Varying an antibody against an ArsR-type helix-turn-helix protein

The starting design is an antibody Fv that sits with both chains against its target, an HTH arsR-type domain-containing protein from the Terrabacteria group. All structures and changes in binding described here are computed, not measured.

Target: MEVIKSSPNGTEEEQFEFYEQIFNALADKIRLKILHSIRQSDSKSLCVCDLEELLALKQSKLSYHLKKLVDANILIAEKHGTWNYYKINEQQIQVVLNEDTCCKIL

Starting design: VH: EVQLVQSGAEVKKPGSSVKVSCKASGGTFILHTISWVRQAPGQGLEWMGVIEPAFSFTNYAQKFQGRVTITADESTSTAYMELSSLRSEDTAVYYCARGESSSLTAEYWGQGTLVTVSS VL: NFMLTQPHSVSESPGKTVTISCTRSSGSITDDYVQWYQQRPGSAPTTVIYEDTNRPSGVPDRFSGSIDSSSNSASLTISGLKTEDEADYYCQSTDSTNVSLVFGGGTKLTVL

Here is the predicted structure of the unmutated complex.
Amino acid sequence: MEVIKSSPNGTEEEQFEFYEQIFNALADKIRLKILHSIRQSDSKSLCVCDLEELLALKQSKLSYHLKKLVDANILIAEKHGTWNYYKINEQQIQVVLNEDTCCKIL
Amino acid sequence: EVQLVQSGAEVKKPGSSVKVSCKASGGTFILHTISWVRQAPGQGLEWMGVIEPAFSFTNYAQKFQGRVTITADESTSTAYMELSSLRSEDTAVYYCARGESSSLTAEYWGQGTLVTVSS
Amino acid sequence: NFMLTQPHSVSESPGKTVTISCTRSSGSITDDYVQWYQQRPGSAPTTVIYEDTNRPSGVPDRFSGSIDSSSNSASLTISGLKTEDEADYYCQSTDSTNVSLVFGGGTKLTVL
Repeated sequence: MEVIKSSPNGTEEEQFEFYEQIFNALADKIRLKILHSIRQSDSKSLCVCDLEELLALKQSKLSYHLKKLVDANILIAEKHGTWNYYKINEQQIQVVLNEDTCCKIL
Repeated sequence: EVQLVQSGAEVKKPGSSVKVSCKASGGTFILHTISWVRQAPGQGLEWMGVIEPAFSFTNYAQKFQGRVTITADESTSTAYMELSSLRSEDTAVYYCARGESSSLTAEYWGQGTLVTVSS
Repeated sequence: NFMLTQPHSVSESPGKTVTISCTRSSGSITDDYVQWYQQRPGSAPTTVIYEDTNRPSGVPDRFSGSIDSSSNSASLTISGLKTEDEADYYCQSTDSTNVSLVFGGGTKLTVL
């Protein structure tokens, strides 16, 4: 399944699908730790290798979670040479989290 | 507490299709993966594909691409595997297996469904 | 896009120790977690080791898993063999690129 395409301003059913996809992507402790790690980094952008070290997770498990976050448009993947770096899509986060929750968890 | 209960054995003719069900109980259905794995008589385990209901995601082994369809019904907590254009080589026990949403493992297994393809 | 290779069969006497190998053909065995499944005749597989070394509740501590990066392999070790351990054993890992499971060919353990 591909990146989320629905909008919070569509039909009522489209709005339910939009929020459901985002909340399903956020409903996981490892994915929340990924977001926290990126936000706490100096560059606000981390590669899979940085995250493997920070979270003590193997590549396959980490790549699975990164893909879920990218597909929900919560992370943006940017290529730098042969490596992908990940940063938080702040606009998407602000759609679903209030400012207090964003700052406390992420 | 997690249980996966599959539909009963089936006998099918070549060229037909089979649809095997896998009803999950215990835990939250849509937050887990369901894989389908088959085992021909006297052979090893062969992965066919996976569904992640919460993400509307499916992936199939290349060998079965175009013949297998894996779906899920959230309201009944049931996953389905449909294999079309059946051949005698498709005679096997078909298993469903559940993984955690973050897991890349097959932690819980259904009892298996024997599908026999014969003339 | 890798294969996991296991011996076709192994045998050993009750009370002894057996080790079943699982060798990864490409990439590092350490890149992805390894699981081990036991399948008794006529039954569905059950998990005896997950994430390289962990035992599910109810699995005896005589079952252990290990990883050897130098030989690019995982191993299942069963000590104090009992006749009830006679089964087929499968290793399994994950292809992270494709979100797919890779199974070894299986090993028939005979307890003589």

Antibody residues carry H: for the heavy chain or L: for the light chain, and target residues have no prefix. Numbering runs sequentially along each chain rather than following an antibody scheme.

In CDR-H2, H:E52 hydrogen-bonds to Y64 and forms a salt bridge with K68, while H:A54 and H:F55 rest against N24. In CDR-H3, H:S101 hydrogen-bonds to D28 and H:S102 lies against H65. The light chain gathers around K58, S60 and K61, with L:D52 pairing with the first lysine, L:E51 with the second, and L:Y33 leaning on both. Each candidate is made from, and compared with, the best design so far, called the incumbent.

Q: How is predicted binding affected by H:S101->L + L:Y33->D?

A: It isn't, really. H:L101 gives up the serine's hydrogen bond to D28, instead lying against Y64 and making a backbone hydrogen bond to it. In CDR-L1, L:D33 trades the ring's packing against both lysines for a salt bridge with K58, and L:T30 loses its backbone hydrogen bond to K58. The mutations may each be neutral or may cancel out. Neither is kept.

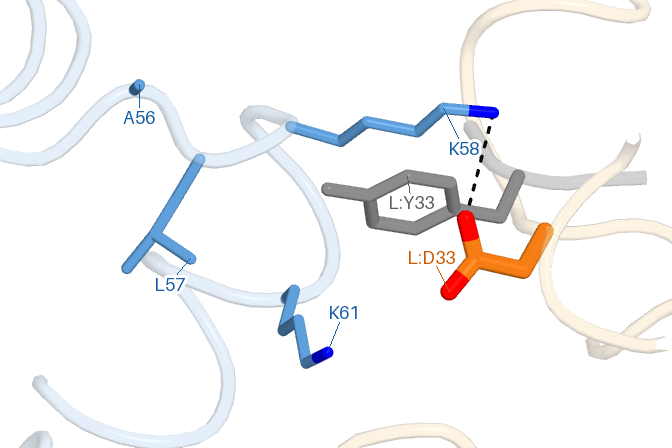
L:Y33->D beside K58 and K61, with the old side chain in gray, the new one in orange and target residues in blue. Only one of the repeated predictions is pictured each time, with dashes for its possible hydrogen bonds; only those that persist from model to model count as bonds in the text.

Q: Evaluate H:S101->M: better binder, worse binder, or equivalent?

A: A worse binder, by prediction. A small hydroxyl that bonds to D28 gives way to a long, nonpolar side chain unable to do the same. The candidate cannot be placed reliably on the target, so blaming that bond is only an inference.

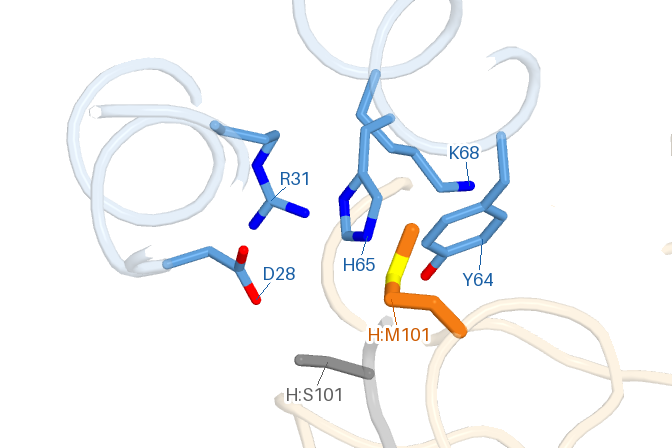
H:S101->M laid onto the earlier design's pose, near D28, Y64 and H65.

Q: Does the H:F57->R candidate bind the target more tightly than the incumbent?

A: No, predicted binding is weaker. H:F57, in CDR-H2, only grazes M1, and the arginine's position is uncertain, so contacts do not explain the result. Extra positive charge may be unwelcome against such a lysine-rich surface.

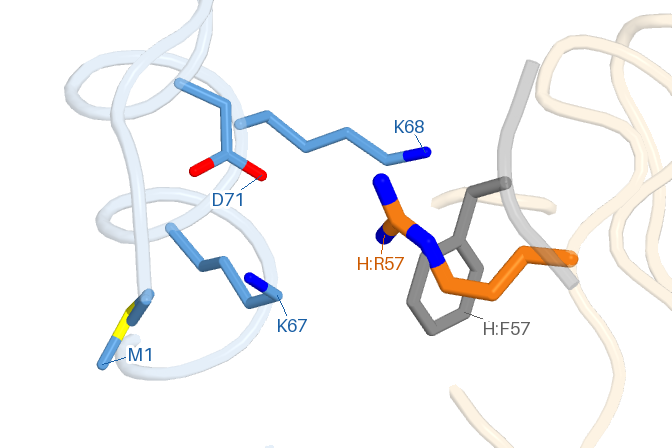
H:F57->R with target residues M1, K67, K68 and D71.

Q: Is H:F57->W + H:S101->W worth synthesizing if the goal is tighter binding?

A: No, it is expected to bind worse. The largest side chain replaces both the phenylalanine near M1 and the serine bonded to D28, and no dependable arrangement of the complex emerges. Crowding is plausible, but neither mutation can be singled out.

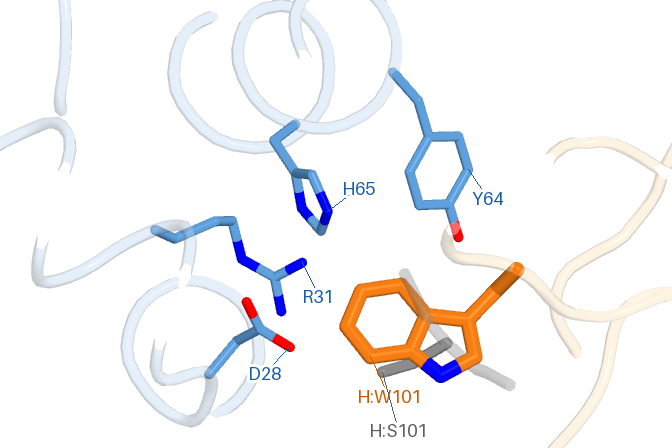
H:S101->W with D28, R31, Y64 and H65.

Q: Is H:S102->T worth pursuing for binding?

A: No, its modelled binding is worse. The serine lies against H65, and threonine keeps the hydroxyl while adding just a methyl group. Branching next to the backbone might disturb the loop, though the new contacts are too uncertain to tell.

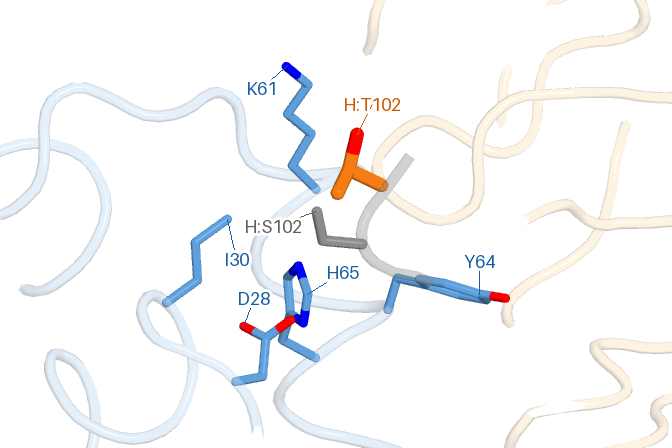
H:S102->T with D28, I30 and H65.

Q: Does H:S102->F outperform the incumbent at binding?

A: No, it is predicted to underperform. With an aromatic ring replacing the serine beside H65, the antibody finds no convincing fit. Since both a modest and a large increase in size fare badly, this position may have little room to spare. The starting design remains the incumbent.

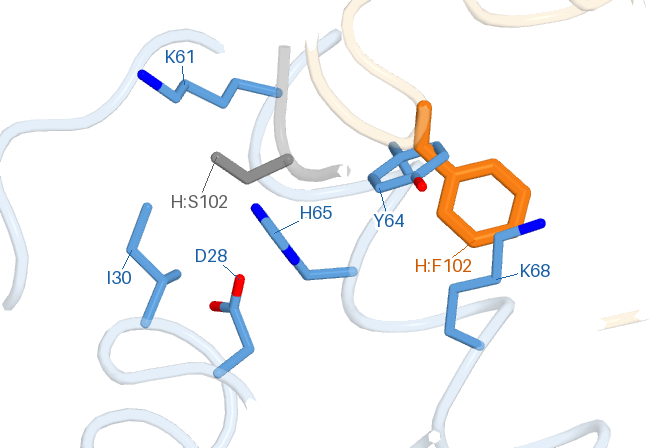
H:S102->F laid onto the earlier design's pose, near D28, I30, Y64 and H65.

Q: How is predicted binding affected by L:Y33->D alone?

A: Positively, and by a large margin. Where the tyrosine only packs against K58 and K61, the aspartate forms salt bridges with both and still rests on K58. The backbone hydrogen bond to K58 passes from L:T30 to L:D32, while H:S102 gains contact with I30 and a backbone hydrogen bond to H65.

Charge pairing is the likely source of the gain, and the comparison suggests that H:S101->L offsets it in the first candidate. This design becomes the incumbent.

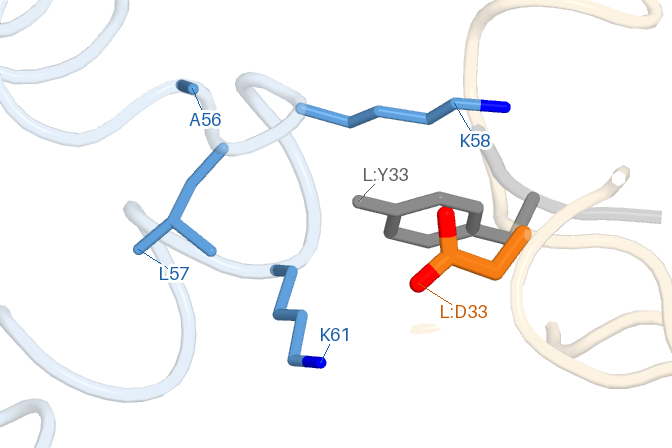
L:Y33->D with A56, L57, K58 and K61.

Q: Evaluate H:T33->I + L:D33->Y + L:S96->Y: better binder, worse binder, or equivalent?

A: A better binder, as computed. In CDR-H1, H:I33 brushes Y64, where the threonine has no steady contact. The restored L:Y33 gives up the salt bridges but packs against both lysines and hydrogen-bonds to the backbone of K58, and L:T30 regains its bond to that residue. In CDR-L3, L:Y96 lies against S60, as the serine does.

Because one mutation undoes a favorable change, the other two probably compensate, although their shares cannot be separated. All three are carried forward.

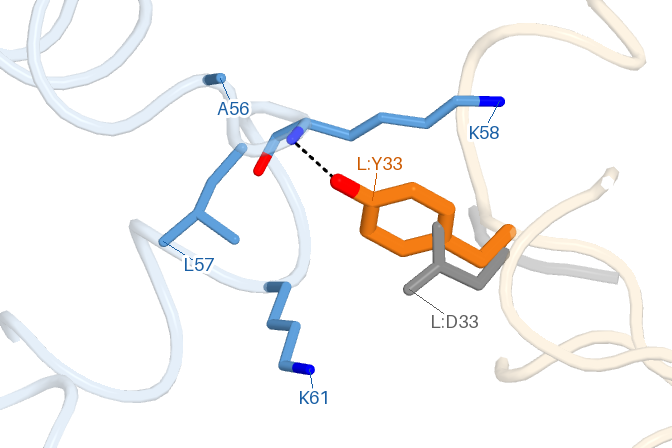
L:D33->Y with A56, L57, K58 and K61.

Q: Does H:I33->S + H:E52->I + H:A54->K bind the target more tightly than the incumbent?

A: No, predicted binding is far weaker. H:S33 loses the light touch on Y64, and H:I52 only skims that ring, without the glutamate's hydrogen bond to it or salt bridge with K68. H:K54 adds hydrogen bonds to the backbones of N24 and A27 but brings positive charge close to R31.

Elsewhere, H:S101 gains a backbone hydrogen bond to Y64, while H:L31 loses its packing with A27, H:F55 with A25 and L:Y33 with K61. The lost contacts and charge repulsion seem to outweigh the new bonds.

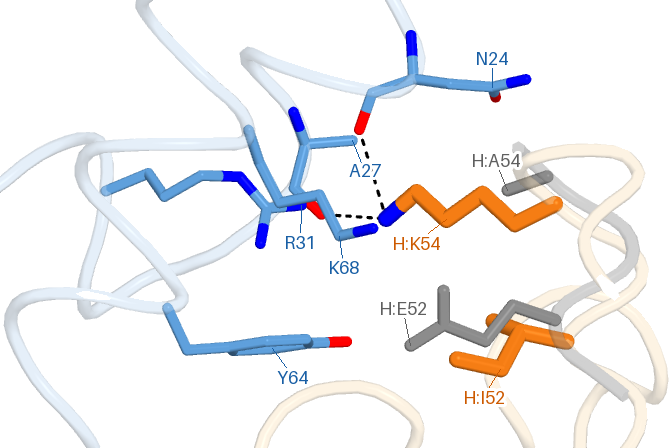
H:A54->K and H:E52->I with N24, A27, R31, Y64 and K68.

Q: Is H:E52->Y + H:F55->L + L:Y33->V worth synthesizing for tighter binding?

A: No, it is expected to bind far worse. Three well-connected residues change together: H:E52 holds Y64 and K68, H:F55 lies against M1, N24, A25 and K68, and L:Y33 covers K58 and K61. The replacements remove a charge and two rings from those positions, but with no trustworthy structure for the candidate, the damage cannot be apportioned.

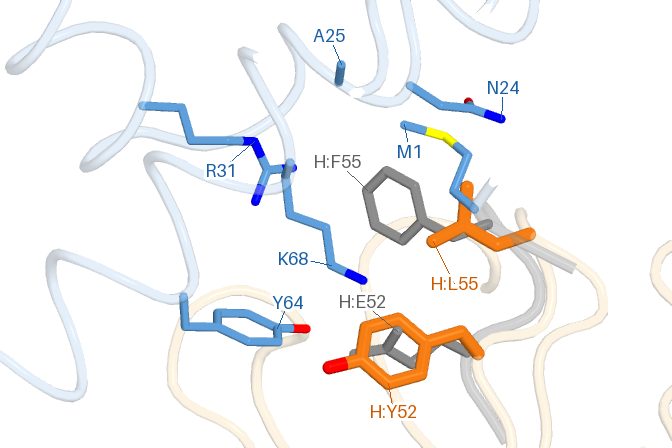
H:F55->L and H:E52->Y laid onto the earlier design's pose, near N24, A25, Y64 and K68.

Q: Is H:I33->M worth pursuing for binding?

A: No, it is predicted to bind worse. Methionine packs against Y64 where isoleucine only brushes it, so the contacts do not account for the loss. Perhaps the stiffer, branched isoleucine supports the surrounding loops better. It stays in place.

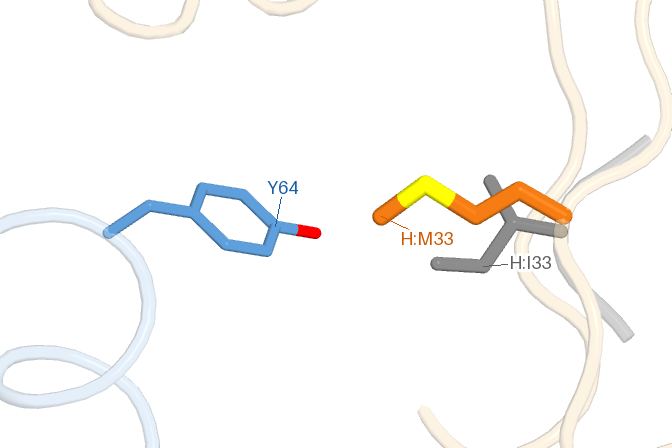
H:I33->M beside Y64.

Q: Does H:A54->I outperform the incumbent at binding?

A: No, it underperforms in the prediction. Both residues rest against N24 and make a backbone hydrogen bond to it, so no lost contact explains the difference. A backbone bond needs no large side chain, and the extra bulk may simply be awkward here.

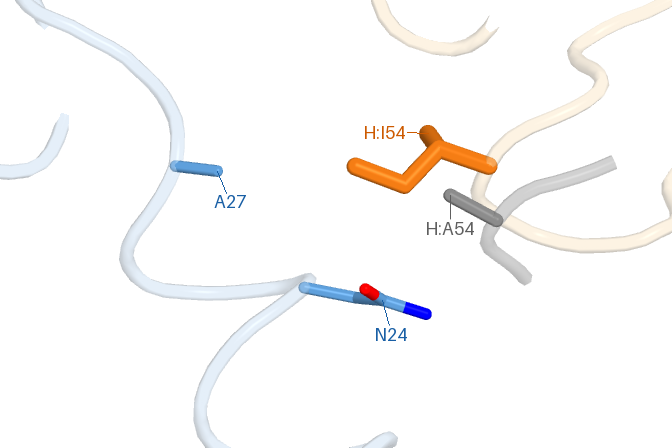
H:A54->I with N24 and A27.

Q: How is predicted binding affected by H:S102->L?

A: Negatively. In the incumbent, the serine lightly touches D28, I30 and H65, whereas leucine keeps no steady contact with the target. Threonine, phenylalanine and leucine all fall short here, which suggests that the loop needs something as small as serine.

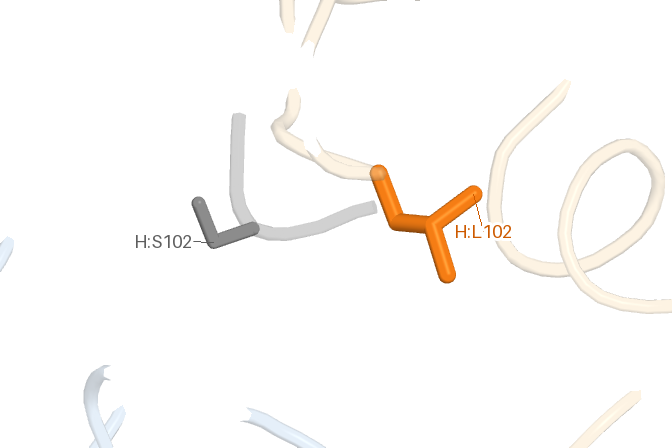
H:S102->L with the old binder laid onto the new pose and no target residue close enough to draw.

Q: Evaluate H:S103->D + H:L104->V: better binder, worse binder, or equivalent?

A: A better binder, by prediction. H:S103 only grazes K61, but H:D103 forms a salt bridge with it. Next door in CDR-H3, the smaller valine keeps the leucine's packing against Y64. The new charge pair is an appealing explanation, though neither mutation is tested alone. Both join the incumbent.

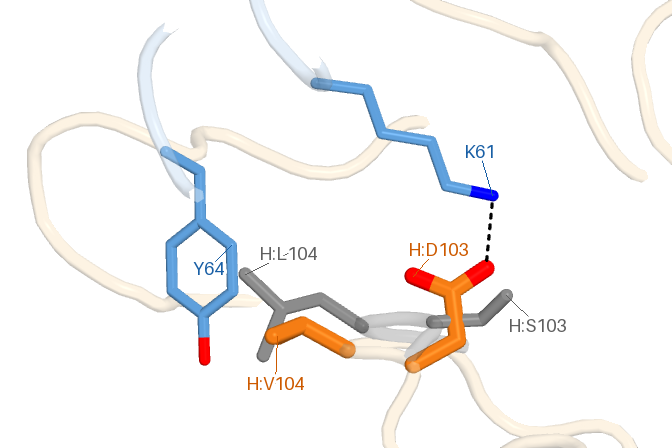
H:S103->D and H:L104->V with K61 and Y64.

Q: Does the L:D31->N candidate bind the target more tightly than the incumbent?

A: No, computed binding is essentially unchanged. Aspartate and asparagine make the same backbone hydrogen bond to S60, which probably explains why removing this charge matters little. The incumbent keeps L:D31.

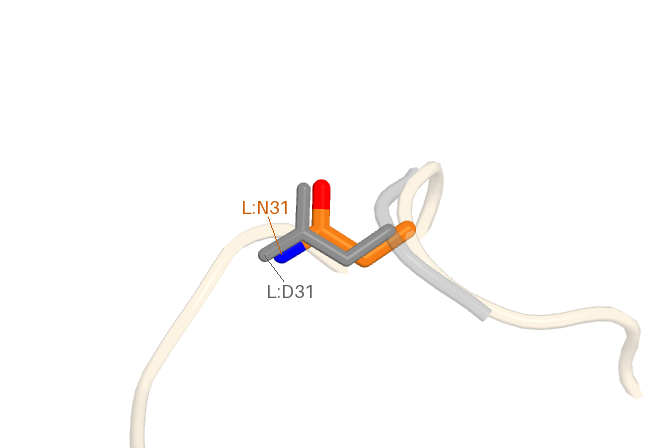
L:D31->N, with no target residue close enough to draw.

Q: Is H:L31->T + L:Y33->P worth synthesizing if tighter binding is the aim?

A: No, it is expected to bind worse. The leucine's packing against A27 fades to a glancing touch with threonine. Proline still meets K58 but loses the tyrosine's hydrogen bond to its backbone, along with the contact with K61. Either loss, or both, could be responsible.

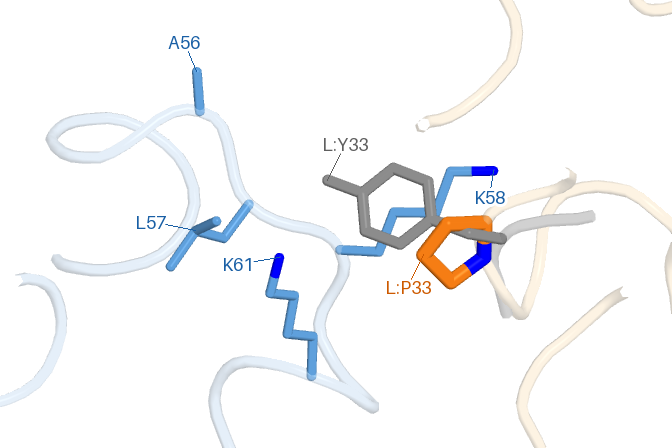
L:Y33->P with A56, L57, K58 and K61.

Q: Is H:L31->D + H:E52->I worth pursuing for binding?

A: No, its predicted binding is far worse. H:D31 hardly reaches A27, whose methyl group offers nothing to a charge, and H:I52 again forfeits the hydrogen bond to Y64 and the salt bridge with K68. Every candidate lacking H:E52 falls far behind, which points to its importance, although each also carries other mutations.

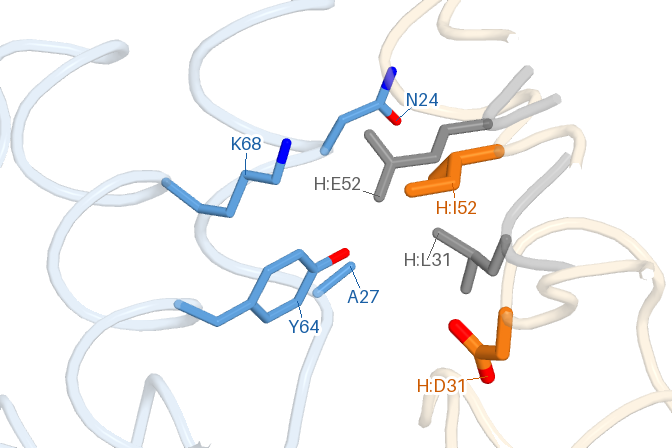
H:E52->I and H:L31->D with N24, A27, Y64 and K68.

The best design overall is the starting antibody with H:T33->I + H:S103->D + H:L104->V + L:S96->Y. It is predicted to bind far better than the start, and its interface is modelled with confidence.

Final design: VH: EVQLVQSGAEVKKPGSSVKVSCKASGGTFILHIISWVRQAPGQGLEWMGVIEPAFSFTNYAQKFQGRVTITADESTSTAYMELSSLRSEDTAVYYCARGESSDVTAEYWGQGTLVTVSS VL: NFMLTQPHSVSESPGKTVTISCTRSSGSITDDYVQWYQQRPGSAPTTVIYEDTNRPSGVPDRFSGSIDSSSNSASLTISGLKTEDEADYYCQSTDYTNVSLVFGGGTKLTVL

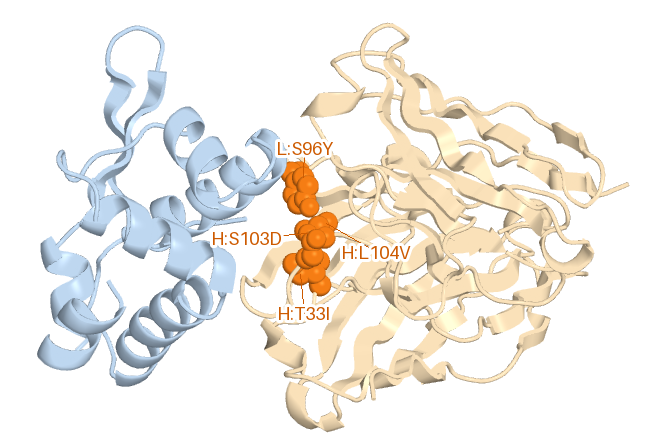
The whole final complex, with the target in pale blue, the binder in pale orange and side chains that differ from the start as orange spheres.

Against this target, the predictions favor acidic side chains that reach its lysines: H:E52 for K68, L:D52 for K58, and H:D103 with L:E51 for K61. Around these pairs they favor nonpolar or aromatic packing, with H:L31 on A27, H:F55 across N24, A25 and K68, H:V104 on Y64, and L:Y96 against S60, K61 and Y64. L:T30, L:D31 and L:D32 add hydrogen bonds to K58 or S60. Light-chain position 33 is best served by a residue that engages both K58 and K61. Tyrosine does so in the final design, while aspartate wins the only direct comparison and is untested alongside the later mutations.

The predictions also favor keeping H:A54, H:S101 and H:S102 small, and isoleucine over methionine at heavy-chain position 33. They argue against adding positive charge in CDR-H2, giving up H:E52, or assuming that a longer side chain helps just because it touches more of the target.